A phenylalanine on a strand near the target's N-terminus was the landmark of this site, with small hydrophobic residues beside it and a pair of histidines farther along the surface. The target was a metallo-beta-lactamase domain-containing protein from Chloroflexota, and the binder was a 94-residue minibinder. All structures and effects on binding described here were computed, and none was checked by experiment.

Target sequence: MVFDITSQGKKAMVVGDLLHSRVQVERPEWTAGVDTDKEASQKNRKMILDRAESENIVIAAGHFHPDDHIGKVITGRKRFWQVISL

Starting binder: SASIPLDPLKELKIRAYSLDPKDPKEFEFELKLEPLAKNRYLLKVKEKGGGSQEFKVQAKDPSEIHKVIVAKIISKASKEPKPSISASFRALFQ

Predicted starting complex, target first:
């Protein structure tokens, strides 16, 4: 289940099981565990990451470490996770 | 404190959806927070295509009201673990 939150033109997203590790931001095709529909999971992950970057959405990735589970998807030399401190 | 900013919490839109094509679910909520008295608030929740609900919330610190939003919306829409929703609200308003 994904949650999109909008207030005053700003957006956030809670992604749940879509992301398990920061490495999946750079490598969205990587699967963290056994998945009966690996292609669907990879496709959904790519779509959500693309949207989050294009719409400047803050992501809450609950499976990440607490120190770095809030962030944005940024493209520099390659796509990476930019941590947002609270 | 005489002034605690409630503006980000006065109107919220929350969309909850499944990316599983075998079990597509989508919920949309509009939330409004209205002060009633000192430390007392009315949280109005309207579900698109559904009913409206109102919750009386008492809090000395209005920044804790997002926890009520998380508890009511998440328990209805999905078993989303973790306090990630509360952190998302804080990140929105930094």
């Amino acid at each position: 289940m994904v949650f999109d939150i909008t207030s005053q033109g700003k957006k956030a997203m809670v992604v749940g099981d879509l992301l398990h590790s920061r490495v999946q931001v750079e490598r969205p095709e990587w699967t963290a565990g056994v998945d009966t529909d690996k292609e669907a999971s990879q496709k959904n992950r790519k779509m959500i990451l693309d949207r989050a970057e294009s719409e400047n959405i803050v992501i809450a990735a609950g499976h990440f470490h607490p120190d770095d589970h809030i962030g944005k998807v940024i493209t520099g030399r390659k796509r990476f996770w930019q941590v947002i401190s609270l | 404190s005489a002034s605690i900013p409630l503006d980000p919490l006065k109107e919220l839109k929350i969309r909850a959806y499944s990316l599983d094509p075998k079990d597509p679910k989508e919920f949309e909520f509009e939330l409004k927070l209205e002060p009633l008295a000192k430390n007392r608030y009315l949280l109005k929740v309207k579900e698109k295509g559904g009913g409206s609900q109102e919750f009386k919330v008492q809090a000395k610190d209005p920044s804790e009201i997002h926890k009520v939003i998380v508890a009511k919306i998440i328990s209805k829409a999905s078993k989303e673990p973790k306090p990630s929703i509360s952190a998302s609200f804080r990140a929105l308003f930094q």

In the starting model, the binder's first strand paired with the target strand running through V2, D4 and T6. Binder A16, I74, A77 and I85 gathered around the phenylalanine, target F3, while the binder's second helix lay across target I5, A12, V14 and I70. Edits always refer to the binder.

The first candidate was Y17P. Y17, in the pairing strand, made a backbone hydrogen bond with target V2, rested against V2 and D4, and hydrogen-bonded to D4 and R51. The result was a large predicted loss, with no reliable pose for the complex. Proline lacks both an amide hydrogen and the tyrosine ring, so it probably disrupted strand pairing and side-chain contacts together.

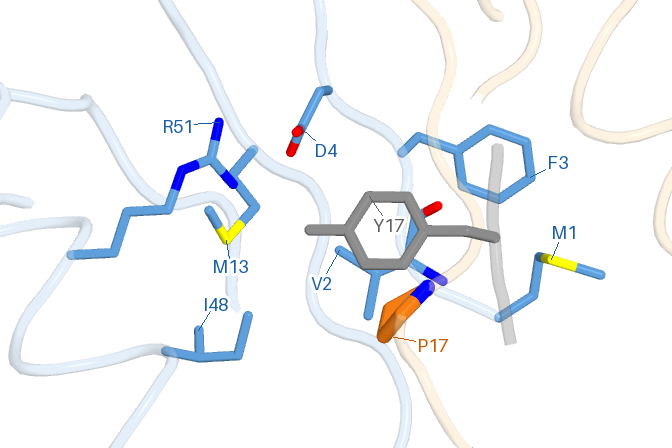
Y17P laid onto the earlier pose near target V2, D4 and R51, with the old side chain gray, the new one orange and target residues blue. The close-ups each come from a single predicted structure, whose polar contacts are dashed; some don't hold up in repeat predictions, and the text doesn't count them.

K13L changed a residue of the same strand that met target T6 through a backbone hydrogen bond. It was predicted to be severely damaging, and the binder could not be placed with confidence. Leucine can form the same backbone bond, so the contacts did not explain this.

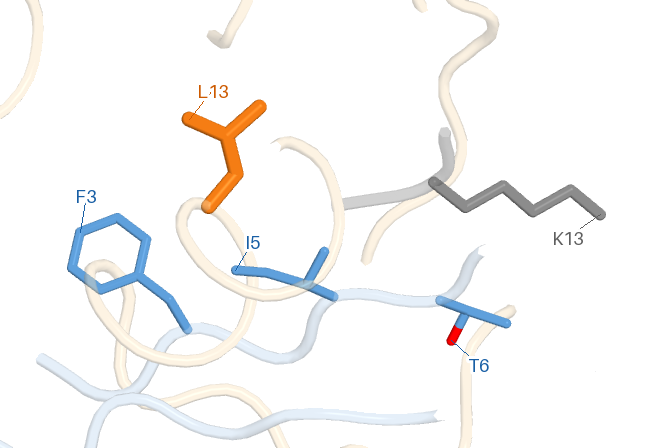
K13L laid onto the earlier pose beside target F3, I5 and T6.

In P8E+S18E, the loop proline had a backbone hydrogen bond to target S7, and the strand serine only grazed target M1. The pair was predicted to be neutral and was not kept. E8 retained the bond and added a salt bridge to target K10, while E18 lay against M1 and bonded to its backbone. Those additions may have been offset as binder E11 lost its bond to target S7 and binder L19 left target I48.

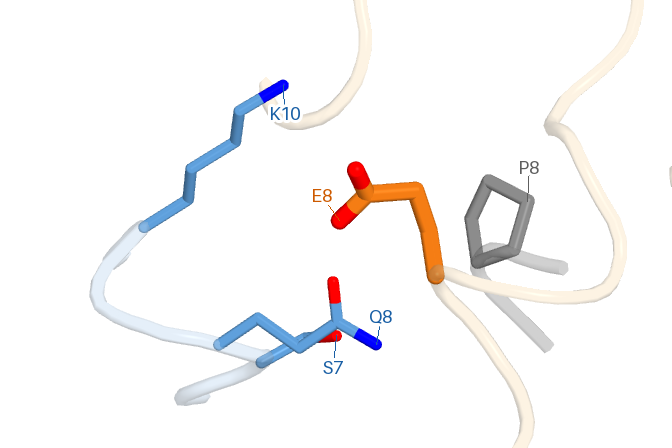
P8E with target S7, Q8 and K10.

S84E replaced a serine in the second helix that scarcely reached target V14. It brought a large predicted gain and became the running best. E84 packed against target V14, A60 and G62 without forming a salt bridge, suggesting that the longer side chain helped by covering surface beyond serine's reach.

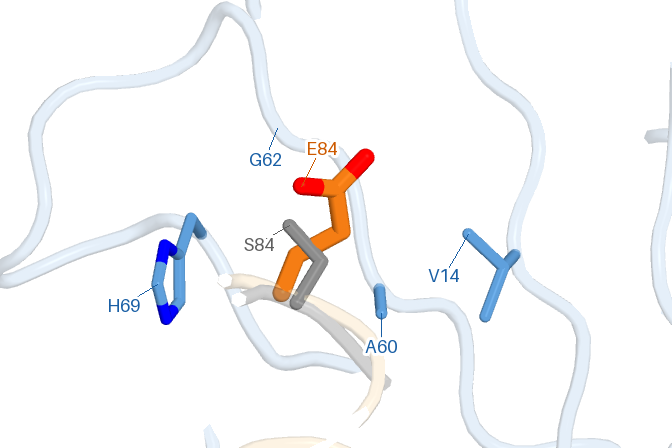
S84E with target V14, A60, G62 and H69.

A16V enlarged a strand alanine that sat against target M1 and F3. The edit was predicted to be harmless but no improvement, and the running best stood. Valine touched the same residues, so its extra methyl groups apparently fitted without adding much.

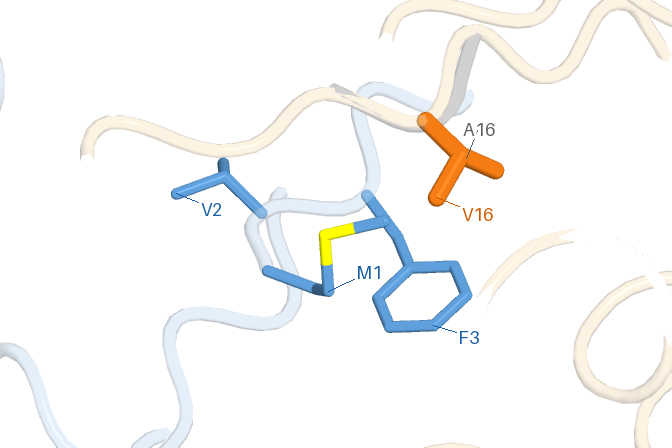
A16V beside target M1, V2 and F3.

Y17L+E84D altered both the tyrosine engaging target V2, D4 and R51 and the glutamate lying on target V14, A60 and G62. This candidate was far inferior by the score. L17 kept only the backbone bond to V2, and D84 had no lasting contact. Leucine cannot make tyrosine's side-chain hydrogen bonds, and aspartate is a methylene shorter than glutamate, so either edit could have been responsible.

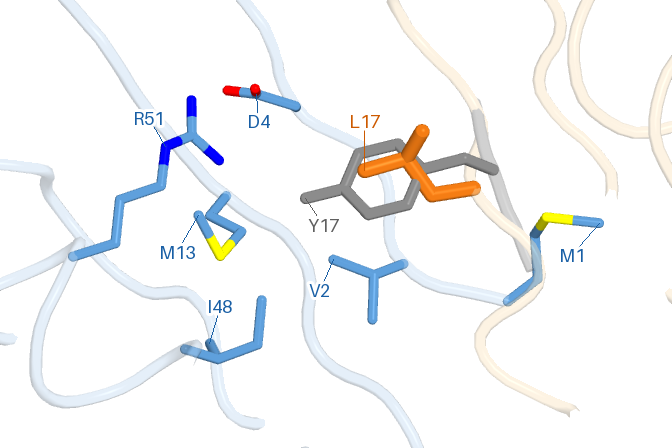
Y17L near target V2, D4 and R51.

Y17A cut the same tyrosine, with its contacts to target V2, D4 and R51, back to a methyl group. It was predicted to be strongly deleterious, and no dependable pose emerged. Since alanine can still pair as a strand, the tyrosine side chain itself appeared to be needed.

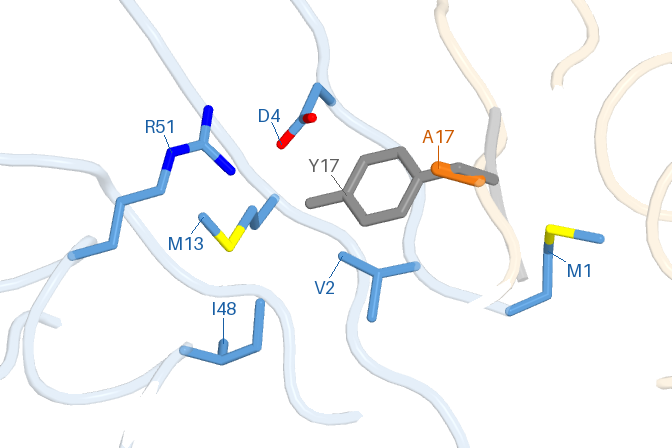
Y17A near target V2, D4 and R51.

I74M exchanged an isoleucine in the first helix that leaned on target F3. It was predicted to be tolerated, with no real change, and was set aside. Methionine still met F3, and binder K82 joined it there. The ring seemed to accept a flexible hydrophobic neighbor as readily as a branched one.

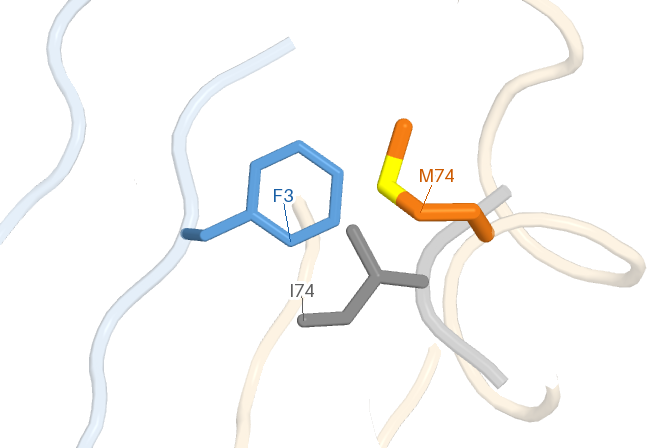
I74M against target F3.

S88R+L92W put bulky residues into the second helix, where S88 lightly brushed target I5, A12, V14, A60 and I70, and L92 rested on target K10, K11 and A12. A large predicted loss followed. Neither new side chain held a contact, and the binder shifted, losing the bond from its L19 to target N44 and the packing of its E84 on target V14. One or both residues were probably too big for the space under the helix.

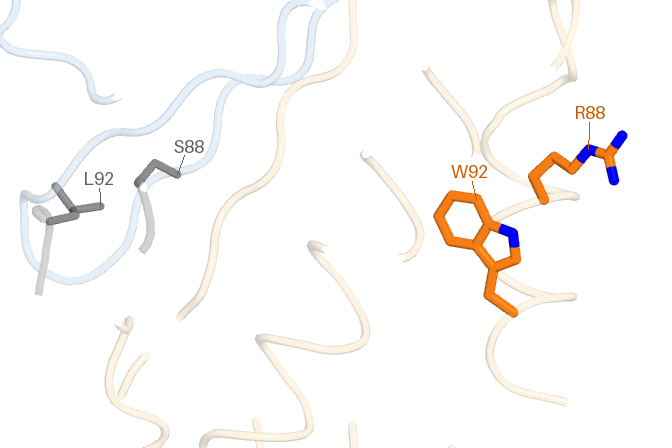
S88R+L92W, with the old binder laid onto the new pose and no target residue close enough to draw.

A16V+A87E combined edits to the alanine on target M1 and F3 and a helix alanine on target I70. The pair was predicted to be advantageous and became the running best, which now carried A16V+S84E+A87E. V16 touched F3, E87 reached target H69, and the pose moved. Binder K82 formed a salt bridge with target D17, while binder E84 left target V14 and A60 for G62 and H63, despite coming near the like charge of D17. Because A16V alone had been neutral, the gain probably came from A87E or the combination, perhaps through reseating the helix by the histidines.

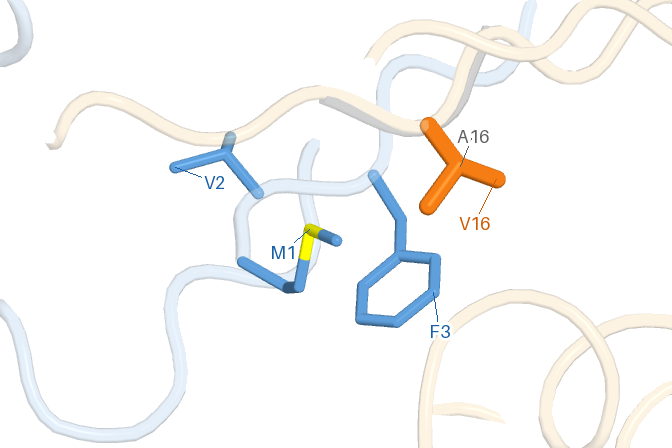
A16V, from A16V+A87E, with target M1, V2 and F3.

D7E+E11N changed the loop before the pairing strand, where D7 had only glancing contact with target S7 and E11 made a backbone hydrogen bond to it. The candidate was predicted to be harmful. N11 preserved the bond and E7 skimmed target Q8, but the binder moved and its K82 parted from target D17. Losing that salt bridge may have contributed.

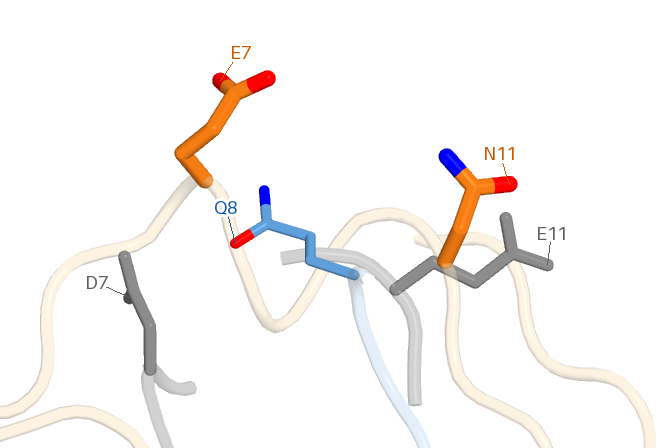
D7E+E11N near target Q8.

D7E was then tried alone, again replacing the aspartate at the fringe of target S7. It produced a large predicted loss. E7 packed on target Q8 and formed a salt bridge with target K10, yet the pose shifted, separating binder I74 from target F3 and binder K82 from target D17. The new loop contacts may have drawn the binder away from more valuable ones, though it was unclear why the loss had been smaller with E11N present.

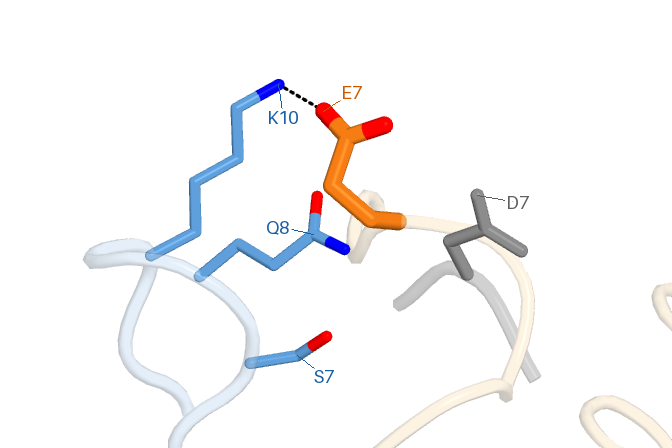
D7E with target S7, Q8 and K10.

I85P replaced the second-helix isoleucine that spanned target F3 and V14. It was predicted to be highly damaging. Proline made no stable contact, and in the shifted pose neighboring binder E84 lost target G62 and H63. The edit removed a hydrophobic anchor and probably distorted the helix too.

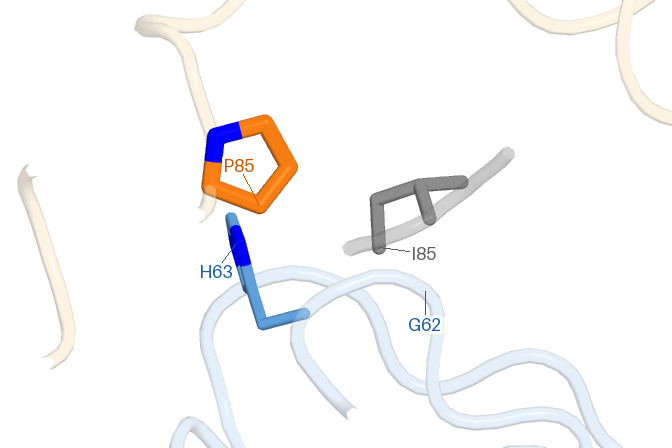
I85P near target G62 and H63, with the old binder laid onto the new pose.

L92F swapped the leucine, by then seated on target A12 and A60, for an aromatic residue. By the score it was much inferior. F92 touched only A60, and contacts disappeared along the helix: binder E84 with target H63, binder I85 with target V14, and binder S88 with the backbone of target G62. The rigid ring may have propped the helix off the surface, in keeping with the earlier candidate containing tryptophan here.

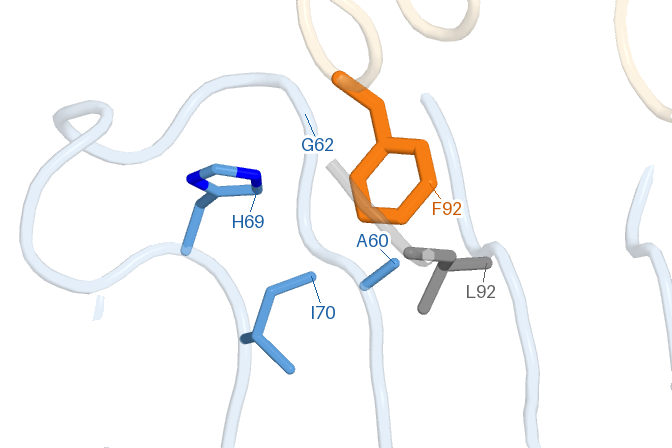
L92F with target A60, G62, H69 and I70.

E11N+I85V edited the loop residue bonded to target S7 and the isoleucine on target F3 and V14. The combination was predicted to be very harmful. N11 kept its backbone bond, but V85 ended up on target M1 as the binder shifted, and binder I74 and K82 lost target F3 and D17, respectively. The shorter valine was the likelier cause, although it was not tested alone.

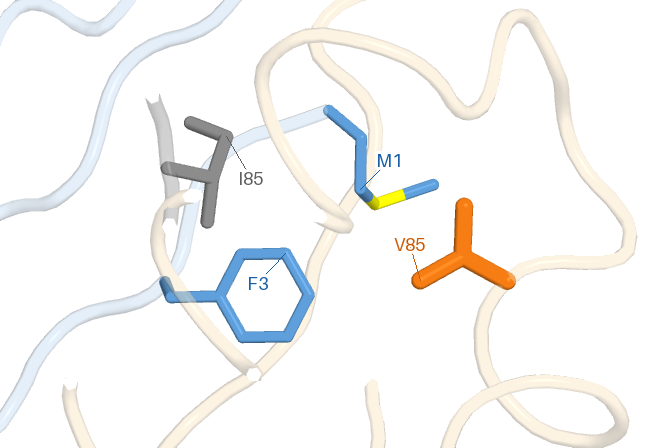
I85V near target M1 and F3, with the old binder laid onto the new pose.

D7E+I85V paired edits to the aspartate near target S7 and the same isoleucine on target F3 and V14. This too gave a large predicted loss. E7 only skimmed target Q8, V85 scarcely met target I5 and V14, and the displaced binder lost its links to target D17 and H63. Valine again seemed too short, but D7E had been damaging alone and could have accounted for the result.

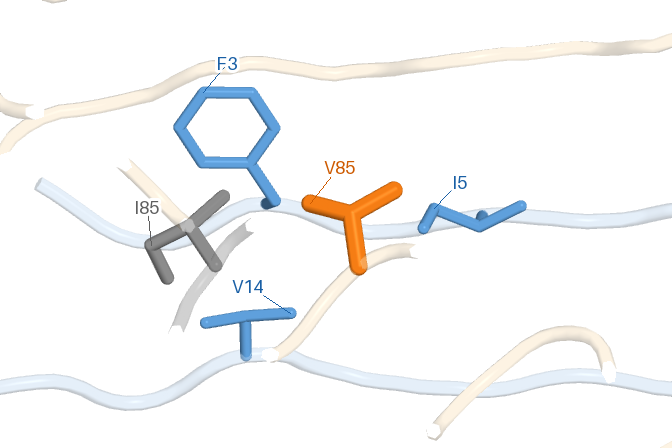
I85V near target F3, I5 and V14, with the old binder laid onto the new pose.

S3Y+K13P replaced a terminal loop serine in faint contact with target I84 and the lysine whose backbone paired with target T6. It was predicted to be severely deleterious, leaving no credible pose. Proline could have broken the strand pairing, but leucine had also done badly here, so the loss of lysine may have mattered in itself. The share due to S3Y was unknown.

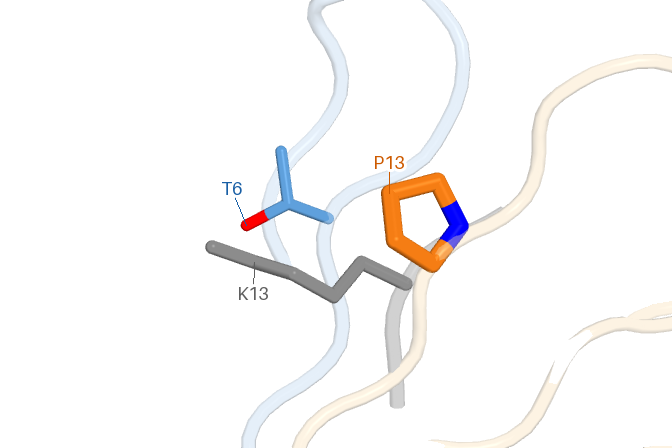
K13P beside target T6.

E11N+I74V changed the residue bonded to target S7 and the isoleucine on target F3. The pair was predicted to be neutral and was not adopted. Both contacts survived, as might be expected of a backbone bond and a position that had already accepted methionine. This tolerance also pointed toward I85V as the problem in E11N+I85V.

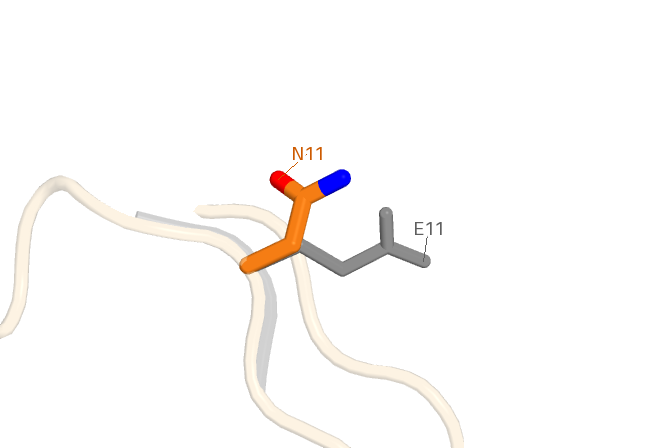
E11N, with no target residue close enough to draw.

I14M substituted the strand isoleucine resting on target I5. It was predicted to be tolerated without benefit, so the running best was unchanged. Methionine stayed on I5, apparently supplying similar hydrophobic cover, and binder A2 picked up a backbone hydrogen bond to target K10.

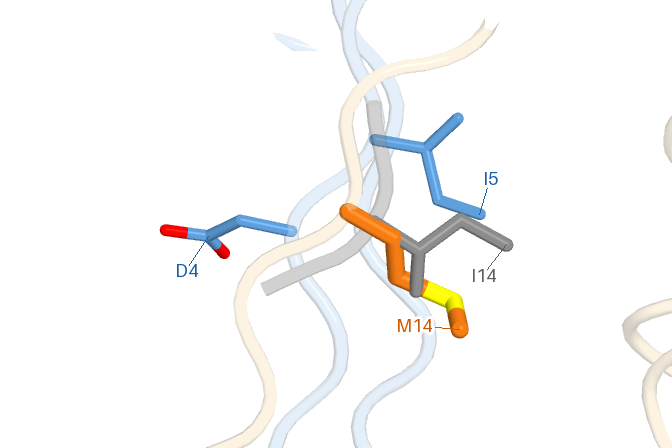
I14M with target D4 and I5.

The best design overall was A16V+S84E+A87E, a large predicted gain over the start, with a confidently modeled interface.

Final binder: SASIPLDPLKELKIRVYSLDPKDPKEFEFELKLEPLAKNRYLLKVKEKGGGSQEFKVQAKDPSEIHKVIVAKIISKASKEPKPEISESFRALFQ

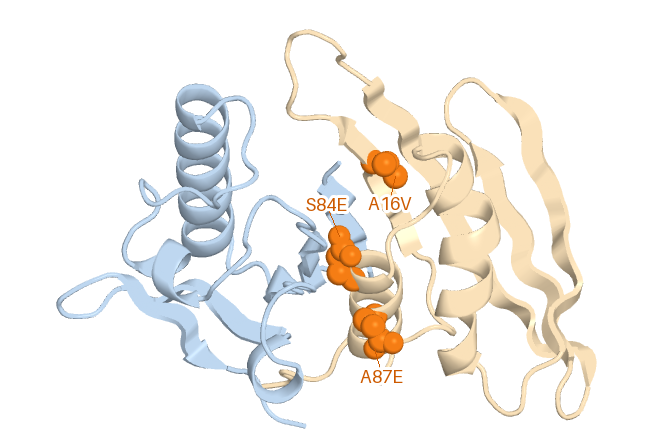
The final complex, with the target pale blue, the binder pale orange and side chains that differ from the start as orange spheres.

The predictions favored a binder that paired a proline-free strand with target V2, D4 and T6. On that strand they preferred tyrosine at binder position 17, reaching target D4 and R51, and lysine at 13, for reasons the contacts left unclear. Target F3, I5 and V14 called for hydrophobic cover, with isoleucine favored at binder position 85 and more latitude at 14, 16 and 74.

Along the second helix, the models favored glutamates at binder positions 84 and 87, long enough to reach target G62, H63 and H69, with a small serine at 88 and leucine at 92. The best pose also paired binder K82 with target D17. The predictions argued against aromatic bulk at binder position 92, proline at 85 and glutamate at 7 and, less certainly because they came only with other edits, against arginine at 88 and shorter side chains at 84 or 85. Added loop salt bridges to target K10 brought no predicted gain.